# A Nanobody Against a GatB/YqeY Domain-Containing Protein

The target is a bacterial GatB/YqeY domain-containing protein.

Target: MTQTVKDIFYERRRTMSLKERILADIKEAMKRKDQDTVDVLRFTHSEIRRGEIDSRQDYTDDDIIKVLKKGIKSREESMLMYEKGERPDLVEKDRRDIAILQKYLPQQLSIAEIESIVAKIIAEKGLSEPKHMGVIMGIVMKEYGSQVDGKTVQEVARIQLSK

Starting nanobody, numbered sequentially along the chain: EVQLVESGGGLVQPGGSLRLSCAASDYSIKDIVMGWYRQAPGKGREFVAAIRWDGRTAYADSVKGRFTISRDNSKNTVYLQMNSLRAEDTAVYYCAAADVSVGSKIYWGQGTQVTVSS

Here is the predicted structure of the unmutated complex.
């Protein structure tokens, strides 16, 4: 593959929507007979389609990120049950599924990064009282919502507001 | 706090059927994983079935094909339909909810007795 052809290939993938990437990756997984990836992504695409039908709107990349995060959270929850029920076979299946879905998520912020962001908002905007929780959450989720878990942000903010 | 209340247990003959219900209060189940476990006398708690918010299910091998887990989000309730019951299905059945949002917790109901006996 020449350098120009490589450049065209990488640029096309970068400009694809998340939905287009998922559909393309299903086809590639079928060609290489990666049934685990096919199953996970087909199920995810079915969830996207169901949500689009219910809302009567095409999903954006942000909407698709929410579907992916919910799918990961749900598998983490079932892993808790499977661990409690001593089913490591089902735990491992969910772990593999999560790894597949994580490839489509934007880089997630660490707890340390979330702590820094929340502390900065509190200091710069004078939002140092527990009653400011909603305002802090609104700011963080608007700017970083695709990169954070909302309950994690709330817990970080609660701790910092109690100082 | 999630509170789970099971119902529908009882005495049934081998080959019979029962439907267990688990009603949740103070918490919506539409976005979490729900499940059933059972504990026979003198044994540990055994996984029976789970259902995710997206409808995907998992079953213990011993109940596959005989038991069906389902949910009705409008009633905030999960069900376990138990068909072709056997003596070895005798146990206390527990409803469970898993939440990984804070602290990764499993919430348990009080249990309902199922006895399969002639």
């Amino acid at each position: 593959m020449t350098q120009t052809v490589k450049d065209i290939f990488y640029e096309r993938r970068r400009t694809m929507s998340l939905k287009e990437r998922i559909l393309a990756d299903i086809k590639e997984a079928m060609k290489r007979k990666d049934q685990d990836t096919v199953d996970v992504l087909r199920f995810t695409h079915s969830e996207i389609r169901r949500g689009e039908i219910d809302s009567r709107q095409d999903y954006t990349d942000d909407d698709i990120i929410k579907v992916l995060k919910k799918g990961i959270k749900s598998r983490e929850e079932s892993m808790l049950m499977y661990e409690k029920g001593e089913r490591p076979d089902l735990v491992e299946k969910d772990r593999r599924d999560i790894a597949i879905l994580q490839k489509y998520l934007p880089q997630q912020l660490s707890i340390a990064e979330i702590e820094s962001i929340v502390a900065k908002i509190i200091a710069e905007k004078g939002l140092s009282e527990p009653k400011h929780m909603g305002v802090i959450m609104g700011i963080v989720m608007k700017e970083y919502g695709s990169q954070v878990d909302g309950k994690t942000v709330q817990e970080v903010a609660r701790i910092q507001l109690s100082k | 706090e999630v509170q789970l209340v099971e119902s529908g247990g009882g005495l049934v003959q081998p080959g019979g059927s029962l439907r267990l219900s688990c009603a949740a209060s103070d918490y919506s189940i539409k976005d979490i994983v729900m499940g059933w476990y059972r504990q026979a006398p003198g044994k540990g708690r055994e996984f029976v079935a789970a259902i995710r918010w997206d409808g995907r299910t998992a079953y213990a091998d011993s109940v596959k094909g005989r038991f069906t887990i389902s949910r009705d989000n409008s009633k905030n309730t999960v069900y376990l339909q138990m068909n072709s019951l056997r003596a070895e299905d005798t146990a206390v059945y527990y409803c469970a909810a898993a939440d990984v949002s804070v602290g990764s917790k499993i919430y348990w109901g009080q249990g309902t007795q199922v006895t399969v006996s002639s």

The structures and the verdicts on binding are all computed estimates of interface quality, and no experiment stands behind them.

## Position 35 and Its Neighbours

The first mutant carries G35A. Gly35, in CDR1, only grazes the target's Met81. The mutation is predicted to be tolerated, with no real change, and the running best stays as it is. Ala35 now packs against Met81, as do the binder's Ala96 and Ile106, while Val33 gives up that contact. One methyl group probably adds too little surface to matter.

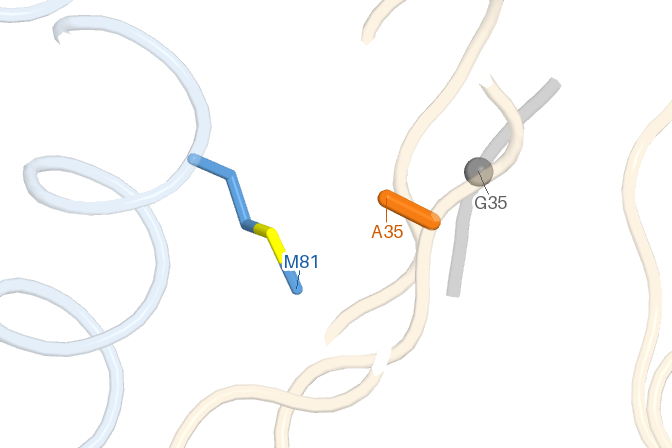
G35A beside the target's Met81, with the old side chain in gray, the new one in orange and the target's residues in blue. Each close-up shows one of several predicted models, with close polar atoms joined by dashes; some don't hold up in repeat predictions, and the text doesn't count them.

The next mutant combines G35I, W53I, D99Q and V100S. In CDR2, Trp53 packs on the target's Glu47, Lys70 and Ser74 and hydrogen-bonds to Ser74. In CDR3, Asp99 sits near the like-charged Glu77, and Val100 packs on Lys73, Glu76, Glu77 and Leu80. Together the changes are predicted to be severely damaging, so the starting design is kept. Ile53 reaches only Phe43 and Ser74. Ser100 gains hydrogen bonds to Glu77 but loses its other packing, and the lost contact surface may outweigh them.

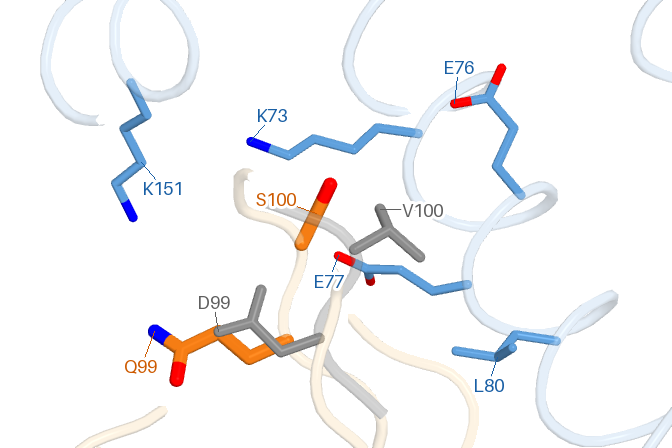
V100S and D99Q near the target's Lys73, Glu76, Glu77, Leu80 and Lys151.

## The Base and Middle of CDR3

Here R56L, A96Y, A97M and V100K go in together. Arg56, in CDR2, packs on the target's Phe43 but lies near two like charges, Arg75 and Lys93. Ala96 and Ala97 graze Met81, and Val100 holds the contacts described above. The prediction is severely damaging, and the running best is unchanged. The model finds no dependable placement for this mutant, so there are no new contacts to read. Large side chains in place of two alanines may cause crowding.

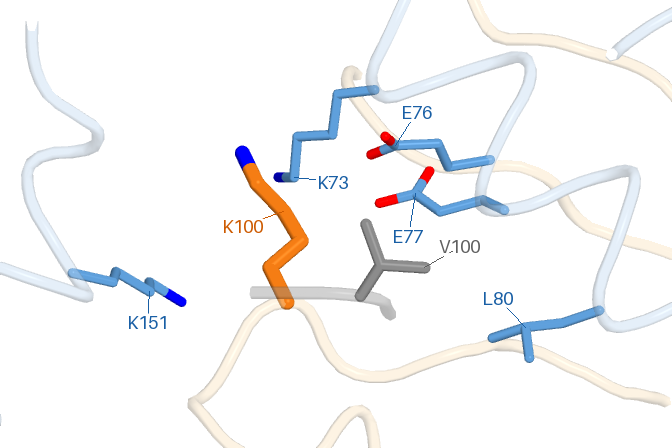
V100K, laid onto the earlier design's pose, near the target's Lys73, Glu76, Glu77, Leu80 and Lys151.

V100Y tests position 100 alone, replacing the valine that packs on Lys73, Glu76, Glu77 and Leu80. It is predicted to be damaging, and valine stays. Tyr100 keeps all of those neighbours except Lys73, and its backbone gains a hydrogen bond to Glu77. The ring is much bulkier than valine and may simply fit this spot less well.

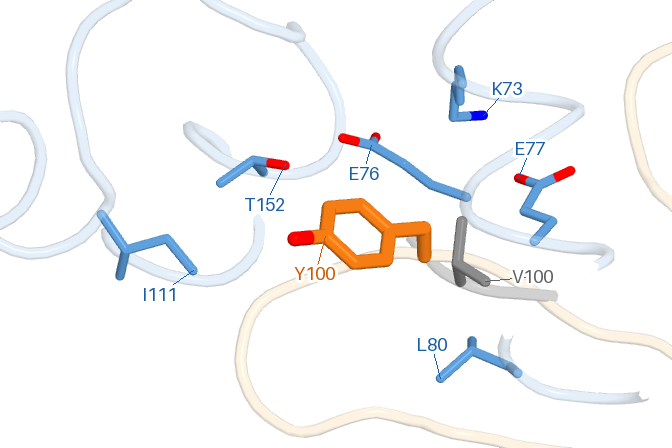
V100Y near the target's Lys73, Glu76, Glu77, Leu80, Ile111 and Thr152.

## Across CDR2 and CDR3

A58V, Y59S, D99W and I106T span both loops. Ala58 packs on the target's Tyr82, Tyr59 brushes Arg87, Asp99 lies near Glu77, and Ile106 packs on Leu80 and Lys84. The combination is predicted to be severely damaging and is not carried forward. Without a trustworthy pose, the contacts cannot explain the result or single out one mutation.

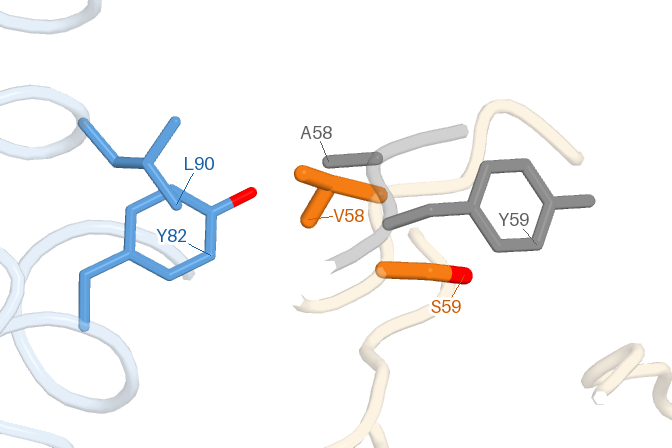
A58V and Y59S near the target's Tyr82 and Leu90.

V102I enlarges a CDR3 residue that has no steady contact with the target. The mutation is predicted to be tolerated, neither helping nor hurting noticeably, and the running best stands. Ile102 does pack on the target's Glu155 and Val156. Why that brings no predicted gain is not clear from the contacts.

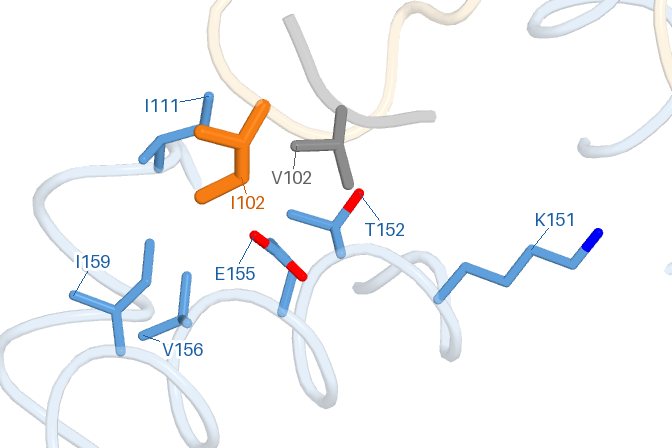
V102I near the target's Ile111, Lys151, Thr152, Glu155, Val156 and Ile159.

In the I106Y mutant, the residue replaced is the isoleucine that packs on Leu80 and Lys84. The change is predicted to be damaging, so Ile106 remains. Tyr106 keeps both contacts and adds a side-chain hydrogen bond to the backbone of Leu80, while the binder's Trp53 loses its packing on Glu47. A compact, fully nonpolar side chain may suit this place better than a large ring with a polar hydroxyl.

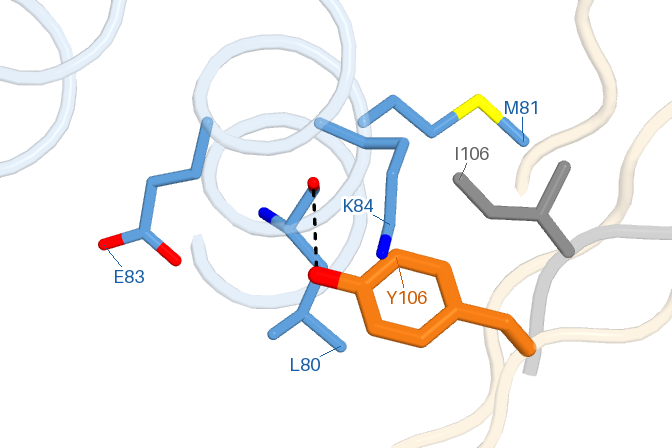
I106Y near the target's Leu80, Met81, Glu83 and Lys84.

## Charge in CDR1 and CDR3

Next come D31Y, D99N, V100I and S104T. Asp31, in CDR1, forms a salt bridge with the target's Lys70 and packs on it. Asp99 sits close to Glu77, Val100 packs on its usual four residues, and Ser104 packs on Leu80. The set is predicted to be damaging, and the running best holds. Asn99 gains a hydrogen bond to Lys73, and Ile100 gains one from its backbone to Glu77. Tyr31, however, merely grazes Lys73 and Glu77, so the lost salt bridge is a plausible cost, though not an isolated one.

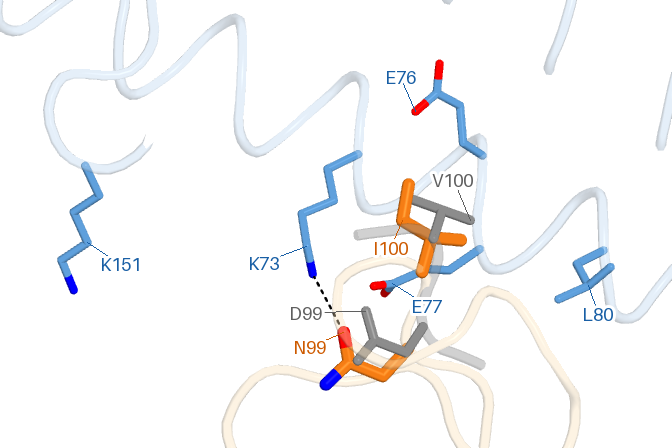
V100I and D99N near the target's Lys73, Glu76, Glu77, Leu80 and Lys151.

S101R places a long, positive side chain where Ser101 only skims the target's Lys73, Asp149 and Lys151. It is predicted to be tolerated, about level with the running best, which is kept. Arg101 packs on Lys151 despite the matching charge. The extra packing may roughly offset the repulsion.

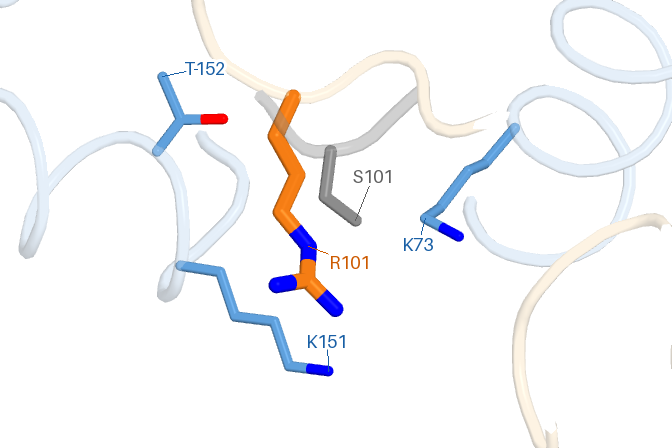
S101R near the target's Lys73, Lys151 and Thr152.

D31R, G35S, V100N and S104G are then made at once. They replace the Asp31 partner of Lys70, the glycine beside Met81, the valine among Lys73, Glu76, Glu77 and Leu80, and the serine on Leu80. The prediction is severely damaging, and none is adopted. The pose is too uncertain to yield contacts. Still, Arg31 would set a positive charge near Lys70 where a negative one had been, which may contribute.

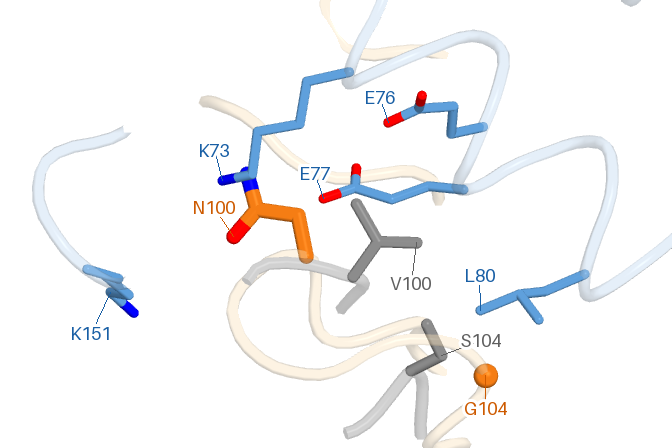
V100N and S104G, laid onto the earlier design's pose, near the target's Lys73, Glu76, Glu77, Leu80 and Lys151.

## The CDR2 Contact

R52W is a single mutation. Arg52 packs on the target's Ser74, Arg75 and Ser78 and forms a salt bridge with Asp94, although Arg75 is a like charge nearby. Replacing it is predicted to be severely damaging, so arginine stays. No reliable new contacts emerge, but tryptophan carries no charge and cannot replace the salt bridge to Asp94, a likely part of the loss.

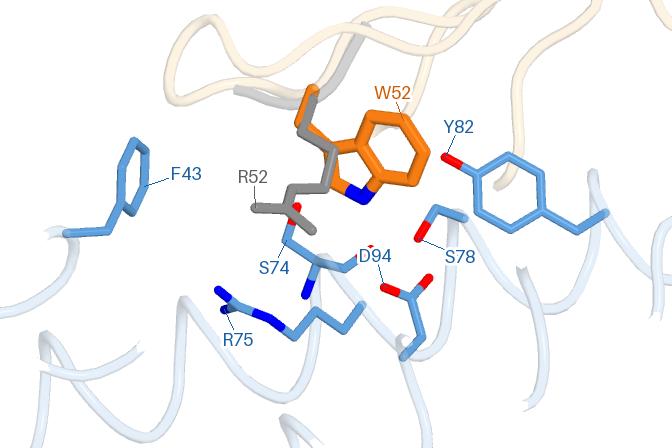
R52W, laid onto the earlier design's pose, near the target's Phe43, Ser74, Arg75, Ser78, Tyr82 and Asp94.

Another mutant joins V33Y, R52Y, V100P and I106W. Val33, in CDR1, packs on Ser74, Glu77, Ser78 and Met81, and its backbone hydrogen-bonds to Glu77. The other three are the Asp94 partner, the valine at 100 and the isoleucine on Leu80 and Lys84. The result is predicted to be severely damaging, and the running best survives. Again the pose is unreliable. Tyr52 is another uncharged replacement for arginine, but its share of the loss cannot be separated.

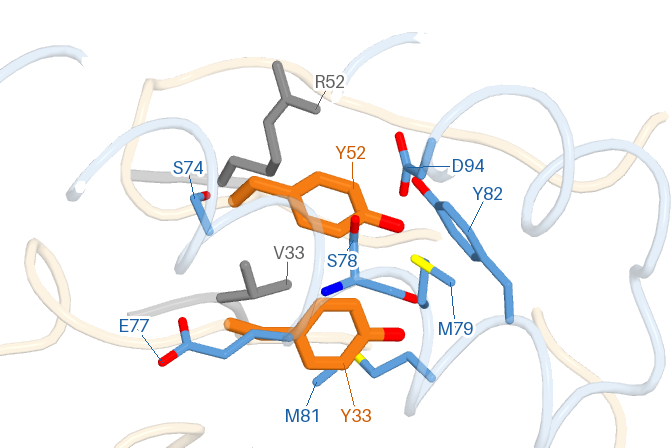
R52Y and V33Y, laid onto the earlier design's pose, near the target's Ser74, Glu77, Ser78, Met79, Met81, Tyr82 and Asp94.

W53Y exchanges one aromatic residue for another at the position that packs on Glu47, Lys70 and Ser74 and hydrogen-bonds to Ser74. This mutation is predicted to be advantageous, and the mutant becomes the running best. Tyr53 still packs on Lys70 and Ser74 and now hydrogen-bonds to Glu47. A smaller ring with a polar hydroxyl may suit this mixed, partly charged surface better. Elsewhere, the backbone of Ser101 gains a hydrogen bond to Thr152.

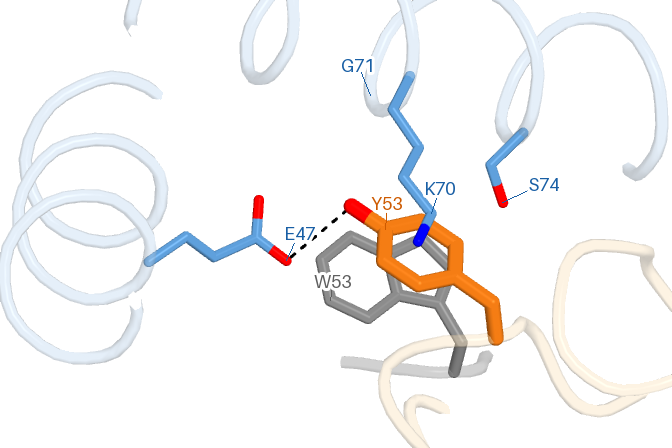
W53Y near the target's Glu47, Lys70, Gly71 and Ser74.

## The Outer Edges

Built on Tyr53, the following mutant adds Y27R, R56L, S101R and K105Y. Tyr27, in CDR1, packs on and hydrogen-bonds to the target's Lys151. Arg56 packs on Phe43, Ser101 touches Lys151 and Thr152, and Lys105 brushes Leu80. The group is predicted to be damaging and is dropped. Leu56 still packs on Phe43, but Arg27 has no steady contact and Arg101 only grazes Lys73, Ile111 and Thr152. Adding two positive charges near Lys151 may be unfavorable.

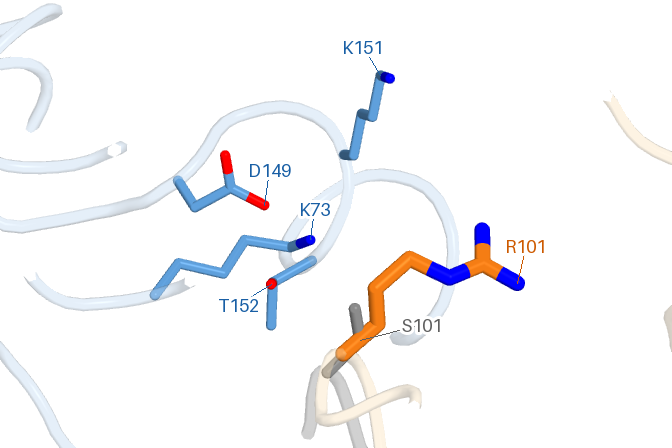
S101R near the target's Lys73, Asp149, Lys151 and Thr152.

V33P, R56Y, D99T and V102G follow. Val33 packs on Ser74, Glu77, Ser78 and Met81, Arg56 on Phe43 close to Arg75, and Val102 on Glu155, while Asp99 remains near Glu77. The combination is predicted to be advantageous and becomes the running best. Pro33 keeps Glu77, Ser78 and Met81, Tyr56 packs on Phe43 and Lys93, and Thr99 grazes Glu77 and Leu80. Removing like charges at 56 and 99 may help, but no single mutation can claim the gain.

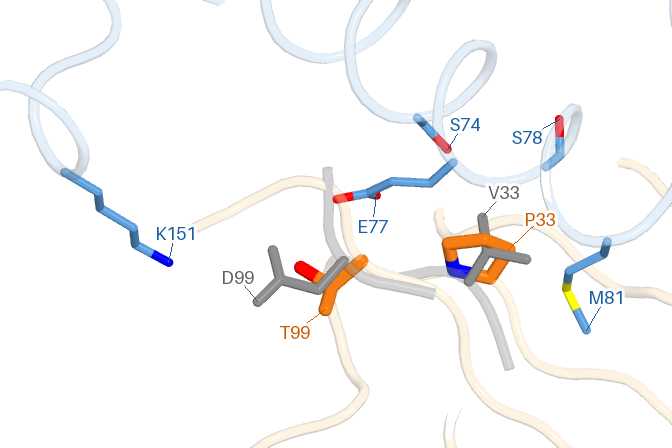
V33P and D99T near the target's Ser74, Glu77, Ser78, Met81 and Lys151.

The next set is D31I, P33L, G35D and A98F. Asp31 pairs with Lys70, Pro33 packs on Glu77, Ser78 and Met81, Gly35 grazes Met81, and Ala98 packs on Glu77, Leu80 and Met81. The outcome is predicted to be severely damaging, and the running best is retained. The binder settles in a different pose: Asp35 forms a salt bridge with Arg87, yet Ile31 has no steady contact. Losing the Lys70 salt bridge may contribute.

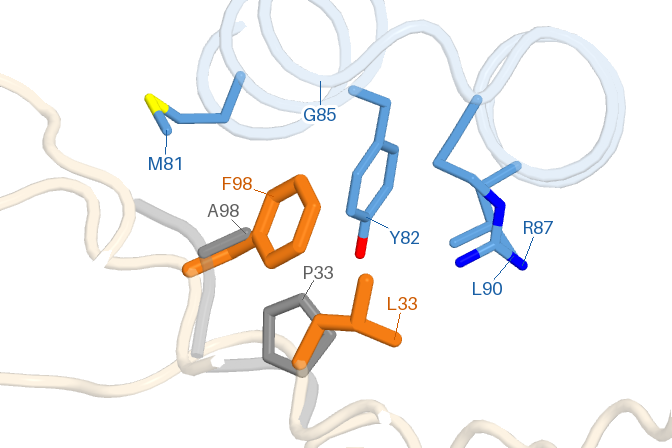
A98F and P33L near the target's Met81, Tyr82, Arg87 and Leu90, with the old binder laid onto the new pose.

## The Whole Interface

The overall best is the mutant carrying W53Y, V33P, R56Y, D99T and V102G, predicted to be far better than the starting design.

Final design: EVQLVESGGGLVQPGGSLRLSCAASDYSIKDIPMGWYRQAPGKGREFVAAIRYDGYTAYADSVKGRFTISRDNSKNTVYLQMNSLRAEDTAVYYCAAATVSGGSKIYWGQGTQVTVSS

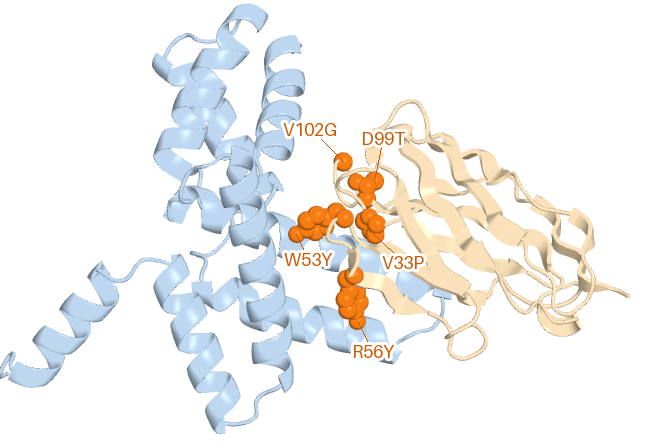
The whole final complex, with the target in pale blue, the binder in pale orange and the side chains that differ from the start as orange spheres.

## What This Target Wants from a Binder

The predictions favor a binder that matches charge at the rim and keeps compact, nonpolar side chains at the center. Arg52 is the clearest case for charge: R52W alone is severely damaging. Asp31 pairs with Lys70, and every mutant that replaces it fares worse, though always alongside other changes.

Position 100 favors valine, packed among Lys73, Glu76, Glu77 and Leu80. Tyrosine alone is damaging there, and no combination that replaces Val100 improves the design. Position 106 favors isoleucine against Leu80 and Lys84, with I106Y the only isolated test.

Position 53 favors tyrosine over tryptophan, the one gain tied to a single mutation. The Glu47 hydrogen bond is absent from the final model, so that explanation remains tentative. Proline at 33, tyrosine at 56, threonine at 99 and glycine at 102 are favored only as a group.

Positions 35, 101 and 102 tolerate G35A, S101R and V102I individually in the starting design. The predictions advise against giving up the charged partners of Lys70 and Asp94, or trading Val100 or Ile106 for a bulky ring.